The target is the Complex 1 LYR protein domain-containing protein from Carpediemonas membranifera.

Target sequence: MSALSSSIESLFKRSLKAAESFKDYNFQQYFVSHVKDDFEQIRATKNEEDIKAALLQQETNAEVLERQSLINSMYTKGQNVAKH

Starting minibinder sequence: NDNERVPVPEEEIEELERLFEEEIRKLKDAKDRNFLRILFEELIHALRYGNRKEQRIAIRRFIQALEMVKELNPLPGFGEPIEEALERVYDEL

Co-folded model of the target and the binder:
């Protein structure tokens, strides 16, 4: 597995884990679907500079998913702003 | 009292519905539209029948969804009219 292919799969696993961490089923399904579609497109991409650009965008997306899944769990677990 | 039922005036709900239909037309991807529509229907149900706690949670949840869809679709101003209306409703709860 090339270094670039290894980076693709590593970021995919991270992104998928973040999407699966949404406790809200509708959010989880939506983001799991988007992560899978995005990485399918990256795997079909031939130009290495295009792959690197897509991975930079997906790293940003993964950080958003990780932050937002934590926020989402606060609303889903019966935790709300009135209880905090 | 977070357990108290707070009726949201129907005219505010109807305005939210109008704003939602206008905003959803801006999204080209059916998955984005379906995601927001499911959550919007849940929001409207909470505004009609929920207690204050349920209404606050539903508002924050829907705003979160709007902001995340906006990040996936760089559409300047997307969702802002709905978000502004929902913040006003939230402040009155």
């Amino acid at each position: 597995m090339s270094a670039l292919s290894s980076s693709i799969e590593s970021l995919f696993k991270r992104s998928l884990k973040a999407a699966e961490s949404f406790k809200d089923y509708n959010f989880q399904q939506y983001f799991v679907s988007h992560v899978k579609d995005d990485f399918e497109q990256i795997r079909a991409t031939k130009n290495e500079e295009d792959i690197k650009a897509a991975l930079l965008q997906q790293e940003t997306n993964a950080e958003v998913l990780e932050r937002q899944s934590l926020i989402n769990s606060m609303y889903t677990k019966g935790q709300n702003v009135a209880k905090h | 009292n977070d357990n108290e039922r707070v009726p949201v005036p129907e005219e505010e709900i109807e305005e939210l519905e109008r704003l939602f239909e206008e905003e959803i037309r801006k999204l080209k991807d059916a998955k984005d539209r379906n995601f927001l529509r499911i959550l919007f229907e849940e929001l409207i149900h909470a505004l009609r029948y929920g207690n204050r706690k349920e209404q606050r949670i539903a508002i924050r949840r829907f705003i979160q969804a709007l902001e995340m869809v906006k990040e996936l679709n760089p559409l300047p101003g997307f969702g802002e009219p709905i978000e502004e209306a929902l913040e006003r409703v939230y402040d009155e709860l």

All structures and binding effects described here are predicted by computer, not measured in a lab.

The first design is K31L+K53E. Lys31, on the binder's helix 2, hydrogen-bonds to the target's Ser33 and forms a salt bridge with its Asp37, while Lys53, on helix 3, has no steady contact. On this prediction, the changes would make binding weaker. Leu31 rests against target Tyr30, Ser33 and His34, and Glu53 just grazes target Gln79. The likely cost is the lost polar pairing, which leucine cannot supply. The starting sequence remains the baseline.

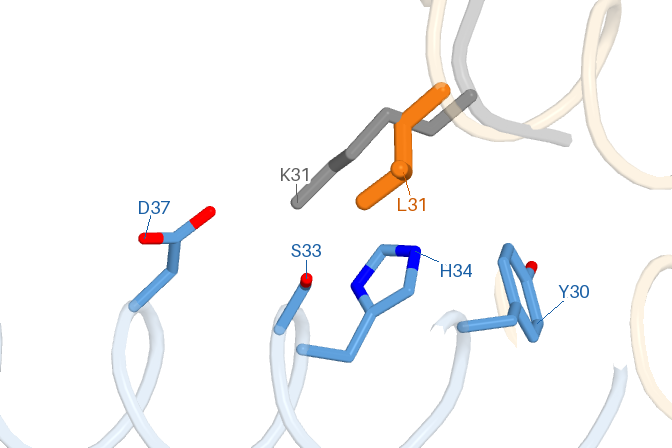
K31L beside target Tyr30, Ser33, His34 and Asp37, with the old side chain gray, the new one orange and target residues blue. Dashes in these pictures mark polar contacts in a single prediction; some don't hold up in repeat predictions, and the text doesn't count them.

D2E+K53R alters the binder's Asp2, in a loop, and Lys53, neither in steady contact with the target. The predicted result is essentially no change in binding. Neither new residue engages the target, and both keep their charge. Binder Glu42 loses its hydrogen bond to target Asn26, apparently at little cost. Neither change is kept.

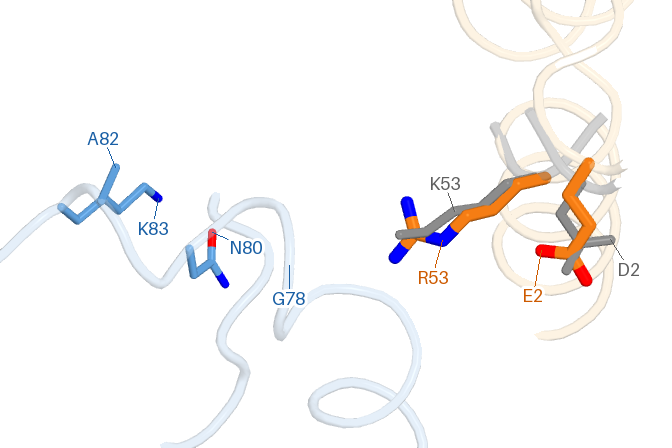
K53R and D2E, shown with target Gly78, Asn80, Ala82 and Lys83.

K31I+L39E replaces two helix 2 residues: Lys31, the partner of target Ser33 and Asp37, and Leu39, which lies against target Phe27. With these changes introduced, predicted affinity falls sharply. Ile31 touches only target Tyr30. Glu39 still meets Phe27 and hydrogen-bonds to target Asn26, but brings a negative charge near target Asp24. Binder Met68 also shifts from target Phe22 and Phe27 toward Val64. Charge repulsion and the missing salt bridge may both contribute.

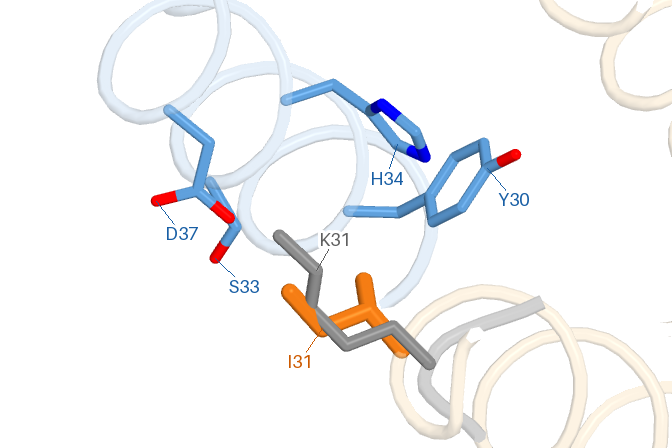
K31I with target Tyr30, Ser33, His34 and Asp37.

D2E+K53P returns to the binder's Asp2 and Lys53, which have no lasting target contacts. This variant is predicted to bind about as strongly as the baseline. Glu2 and Pro53 stay out of the interface, while binder Arg61 picks up contact with target Tyr75. Proline often disrupts helices, but may be tolerated this early in helix 3. The baseline stays as it is.

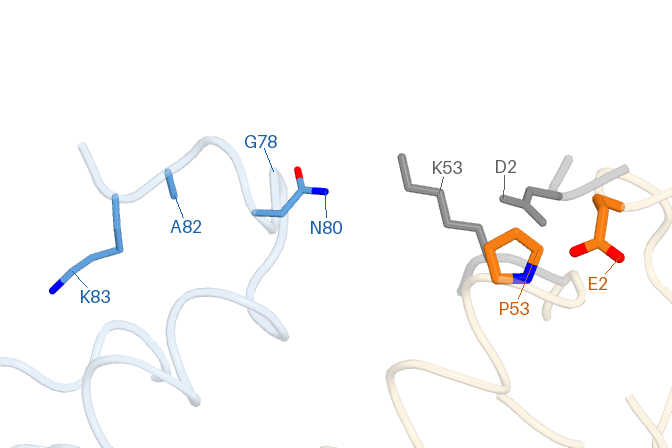
K53P and D2E, shown with target Gly78, Asn80, Ala82 and Lys83.

M68L+K70A changes helix 3, where Met68 sits among target Phe22, Phe27, Phe31 and Gln68, and Lys70 makes no steady contact. On this prediction, the pair would make binding stronger. Leu68 has the same neighbours and Ala70 gains none, so the contacts alone don't explain the gain. Leucine, being less flexible, may suit this aromatic patch, or alanine may steady the helix. Both changes enter the baseline.

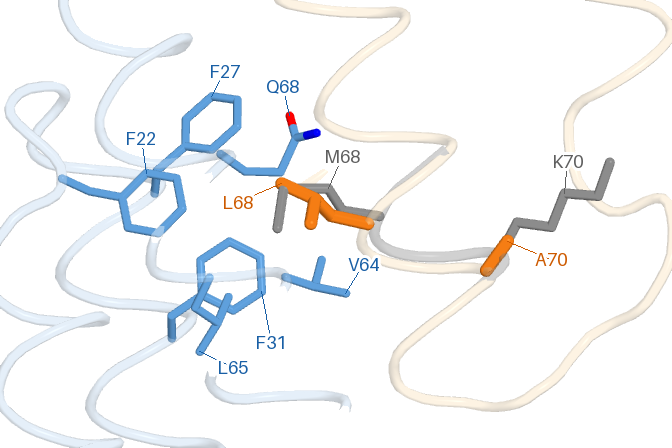
M68L and K70A with target Phe22, Phe27, Phe31, Val64, Leu65 and Gln68.

In R60L+E71F, also on helix 3, Arg60 leans on target Tyr75 and Glu71 on target Val64. The prediction is a better binder. Leu60 keeps the Tyr75 contact, and Phe71 covers target Asn61 as well as Val64. Both changes put a hydrophobic side chain where a charged one met a largely nonpolar surface, which plausibly helps, though their shares can't be separated. Both are carried forward.

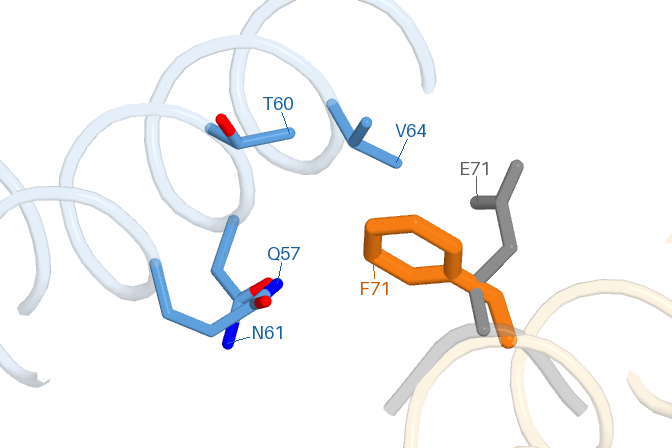
E71F with target Gln57, Thr60, Asn61 and Val64.

Next comes D32N+Q64I. Asp32, on helix 2, touches and hydrogen-bonds to target Tyr30. Gln64, on helix 3, lies against target Phe27, Asn72 and Tyr75, and hydrogen-bonds to Asn72 and to the side chain and backbone of target Gln68. With these changes, modelled affinity falls. Asn32 preserves the Tyr30 contacts, but Ile64 only brushes Phe27 and Gln68. Isoleucine's side chain cannot form hydrogen bonds, making it the likelier cause.

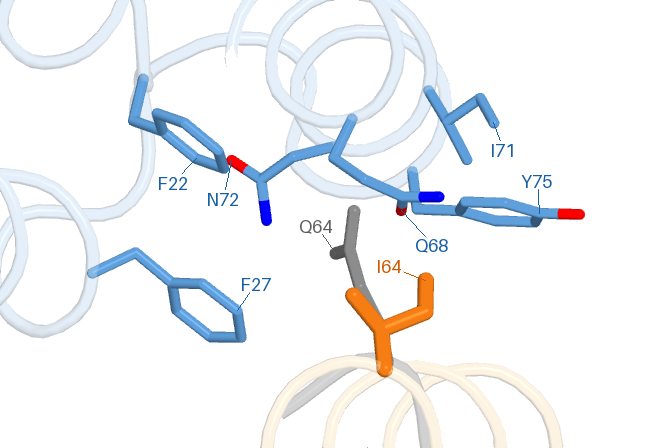
Q64I with target Phe22, Phe27, Gln68, Ile71, Asn72 and Tyr75.

L39F+A65Y enlarges Leu39 on helix 2 and Ala65 on helix 3, both of which touch target Phe27. The variant is predicted to bind far less strongly than the baseline. No reliable arrangement of the complex emerges, so the new contacts are unknown. One possibility is that two added rings leave too little room for Phe27.

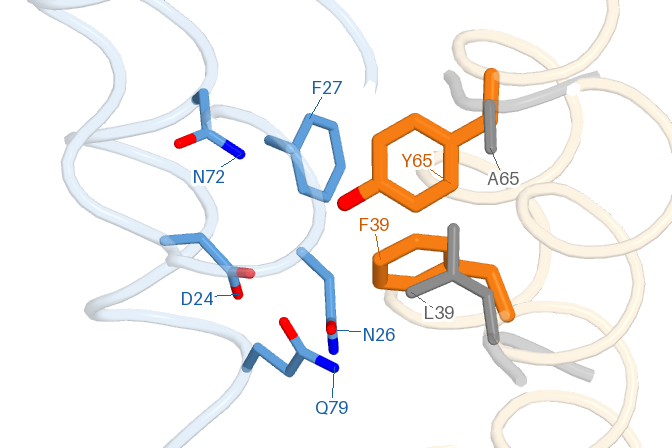
L39F and A65Y with target Asp24, Asn26, Phe27, Asn72 and Gln79.

F35Y+Q64E changes helix 2's Phe35, which rests on target Asn26, Phe27 and Tyr30, and binder Gln64, the hydrogen-bonding partner of target Gln68 and Asn72. On this prediction, binding would be much weaker. Tyr35 keeps the same neighbours, whereas Glu64 retains only its Phe27 contact. Glutamate has nearly glutamine's shape, but it is charged and lacks the amide's hydrogen-bond donor, which probably undoes the network. The added hydroxyl on Tyr35 could also cost something.

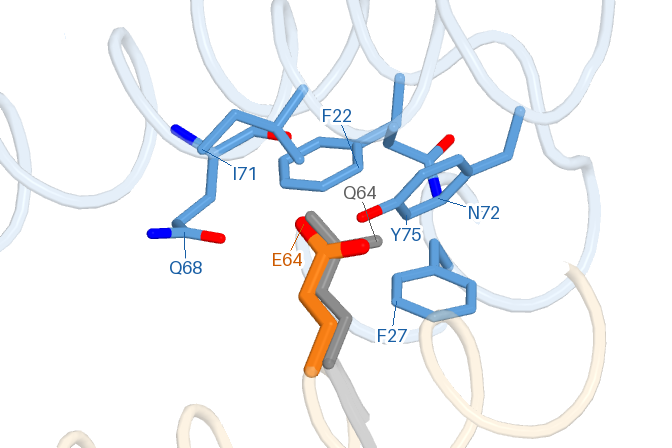
Q64E with target Phe22, Phe27, Gln68, Ile71, Asn72 and Tyr75.

F35W+R61W puts tryptophan on both helices. Binder Phe35 contacts target Asn26, Phe27 and Tyr30, while helix 3's Arg61 forms a salt bridge with target Asp24 and lies along Phe27 and Tyr75. With the pair introduced, computed affinity drops steeply. Trp35 adds target Phe31 and a hydrogen bond to Asn26's backbone, and Trp61 reaches target Thr76 but gives up the salt bridge. Meanwhile, binder Ile57 and Gln64 lose Tyr75, and binder Leu68 loses Phe27. The bulky rings may make their contacts by displacing their neighbours.

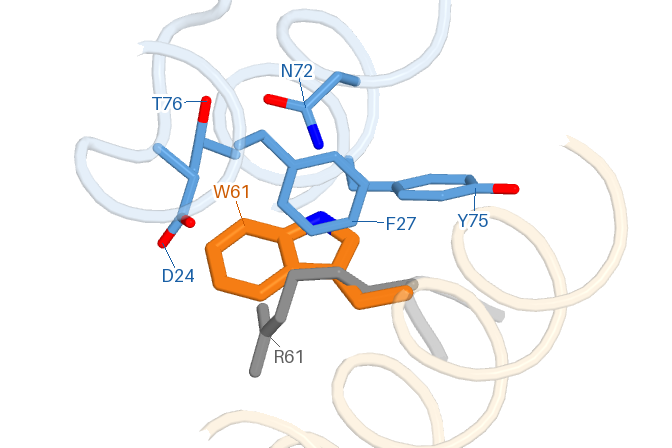
R61W with target Asp24, Phe27, Asn72, Tyr75 and Thr76.

D32A+L72F trims binder Asp32, which hydrogen-bonds to target Tyr30, and enlarges helix 3's Leu72, which touches target Phe31 and His34. The predicted result is a better binder. Phe72 keeps those neighbours and extends to target Asn61, Val64 and Leu65. Ala32 still touches Tyr30, which now hydrogen-bonds to the binder's loop residue Asn73. The new ring probably fills space that leucine left open, although removing the aspartate may help too. Both changes join the baseline.

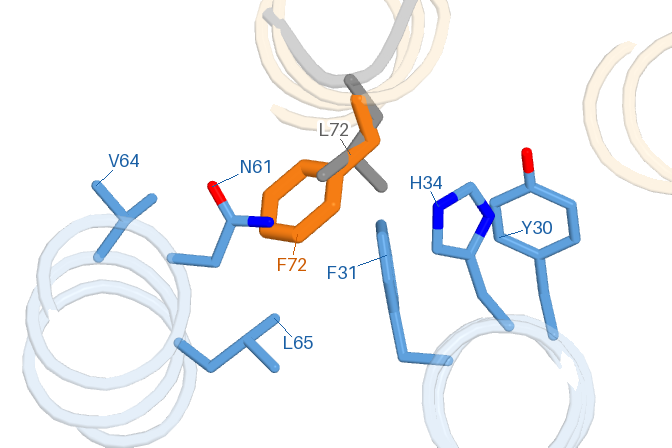
L72F with target Tyr30, Phe31, His34, Asn61, Val64 and Leu65.

Q64N+F72Y shortens binder Gln64, which hydrogen-bonds to target Gln68 and Asn72, and adds a hydroxyl to binder Phe72, nestled among target Phe31, His34, Asn61, Val64 and Leu65. The variant is predicted to bind much less strongly than the baseline. Asn64 keeps only a hydrogen bond to Gln68 and contact with target Tyr75, while Tyr72 loses target Val64. The shorter amide probably cannot reach all of glutamine's partners, and the hydroxyl may fit poorly in a partly nonpolar pocket.

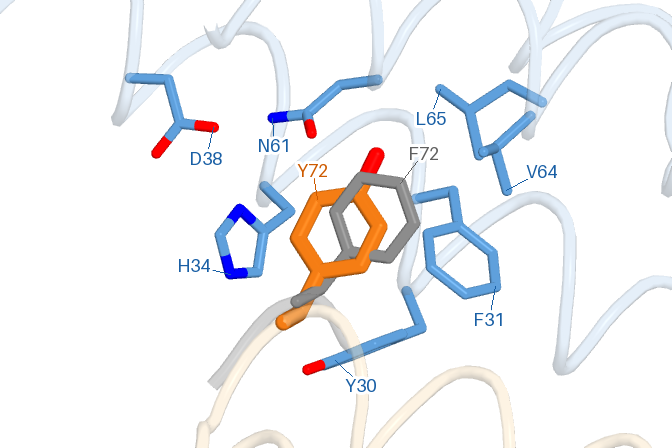
F72Y with target Tyr30, Phe31, His34, Asp38, Asn61, Val64 and Leu65.

D29E+E54M involves the binder's loop residue Asp29, which skims target Tyr30, and helix 3's Glu54, which has no steady partner. On this prediction, binding would be little different. Glu29 skims Tyr30 in turn and Met54 finds no partner, so both seem too peripheral to matter. Neither is kept.

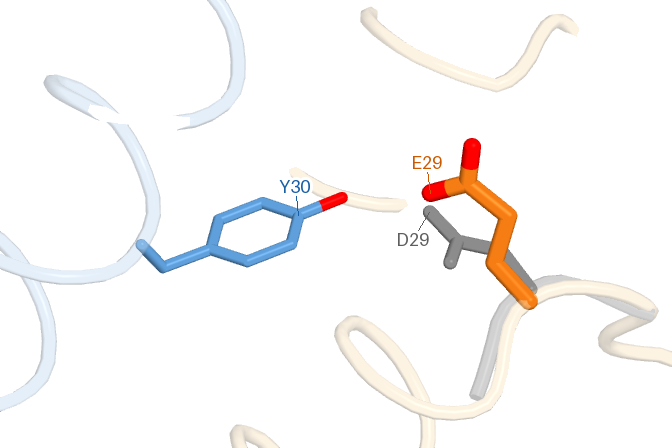
D29E beside target Tyr30.

L60V+R61I changes adjacent helix 3 residues. Both touch target Tyr75, and in this baseline Arg61 also hydrogen-bonds to its backbone and contacts target Phe27. The computed outcome is essentially no change in binding. Val60 stays against Tyr75 and Ile61 against both rings, though the hydrogen bond goes and binder Gln64 slips off Tyr75. This suggests that nonpolar contact matters more here than arginine's charge. The baseline is unchanged.

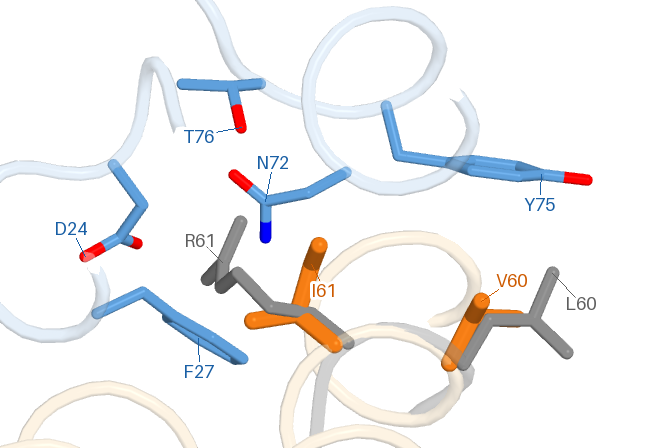
R61I and L60V with target Asp24, Phe27, Asn72, Tyr75 and Thr76.

L39F+Q64R replaces binder Leu39, which rests on target Phe27, and binder Gln64, with its hydrogen bonds to target Gln68 and Asn72. With these changes introduced, predicted affinity falls a long way. Phe39 spreads over target Asp24, Asn26 and Phe27, but Arg64 only grazes Gln68 and Ile71. Binder Arg61 also loses Phe27 and its hydrogen bond to target Tyr75. Arginine seems unable to reproduce glutamine's bonding geometry, and the larger ring at position 39 may add crowding.

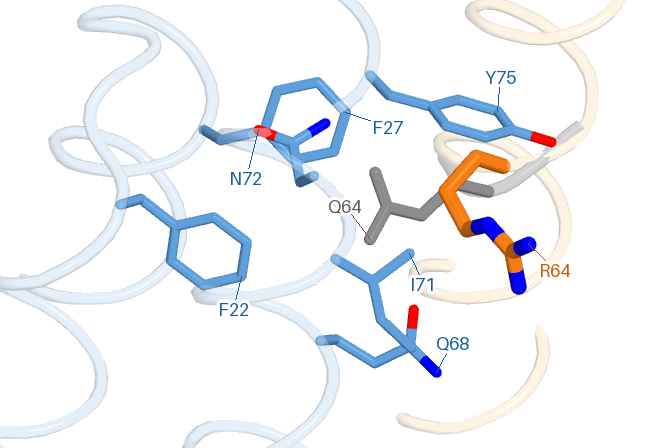
Q64R with target Phe22, Phe27, Gln68, Ile71, Asn72 and Tyr75.

F35Q+I57F changes binder Phe35, which now lies across target Asn26, Phe27, Tyr30 and Phe31, and helix 3's Ile57, which touches target Tyr75. The modelled variant binds far less strongly than the baseline. Gln35 keeps only Tyr30. Phe57 adds target Gln79, while binder Arg61 loses its hold on Tyr75. The likeliest cost is taking a phenyl ring away from the target's aromatic cluster, although Phe57 may share the blame.

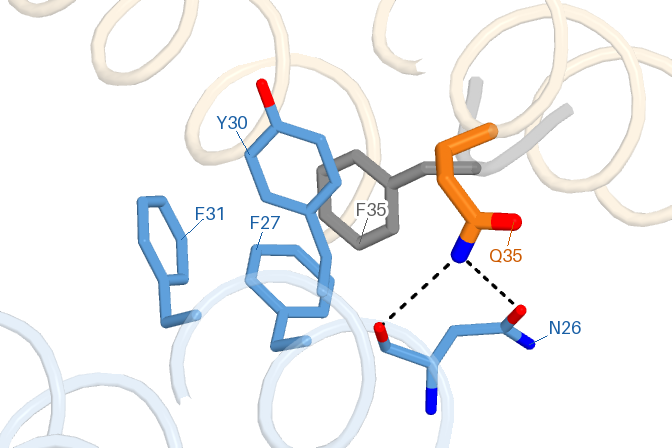
F35Q with target Asn26, Phe27, Tyr30 and Phe31.

The best design overall carries D32A+R60L+M68L+K70A+E71F+L72F. It is predicted to bind far better than the starting design, and its interface is modelled with confidence.

Final sequence: NDNERVPVPEEEIEELERLFEEEIRKLKDAKARNFLRILFEELIHALRYGNRKEQRIAILRFIQALELVAFFNPLPGFGEPIEEALERVYDEL

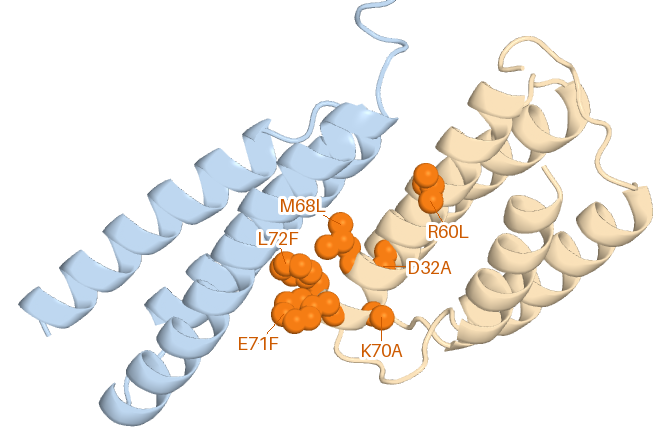
The whole final complex, with the target pale blue, the binder pale orange and the side chains that differ from the start as orange spheres.

For this target, the predictions favor a close-fitting nonpolar face on the binder's helices 2 and 3. Binder Phe35, Leu39, Ala65 and Leu68 surround target Phe27, and Ala32 lies against target Tyr30. Phenylalanines at binder positions 71 and 72 extend that face toward target Asn61, Val64 and Leu65. Binder positions 57, 60 and 61 cover target Tyr75, where medium-sized nonpolar side chains appear sufficient.

The predictions also favor two polar anchors on the binder: Gln64, bonding to target Gln68 and Asn72, and Lys31, paired with target Ser33 and Asp37. Every design that replaces either is predicted to bind more weakly, though always alongside a second change. With the same caveat, they argue against replacing binder Phe35, against extra bulk or an added acid around target Phe27 and Asp24, and against a hydroxyl on the binder's ring at position 72.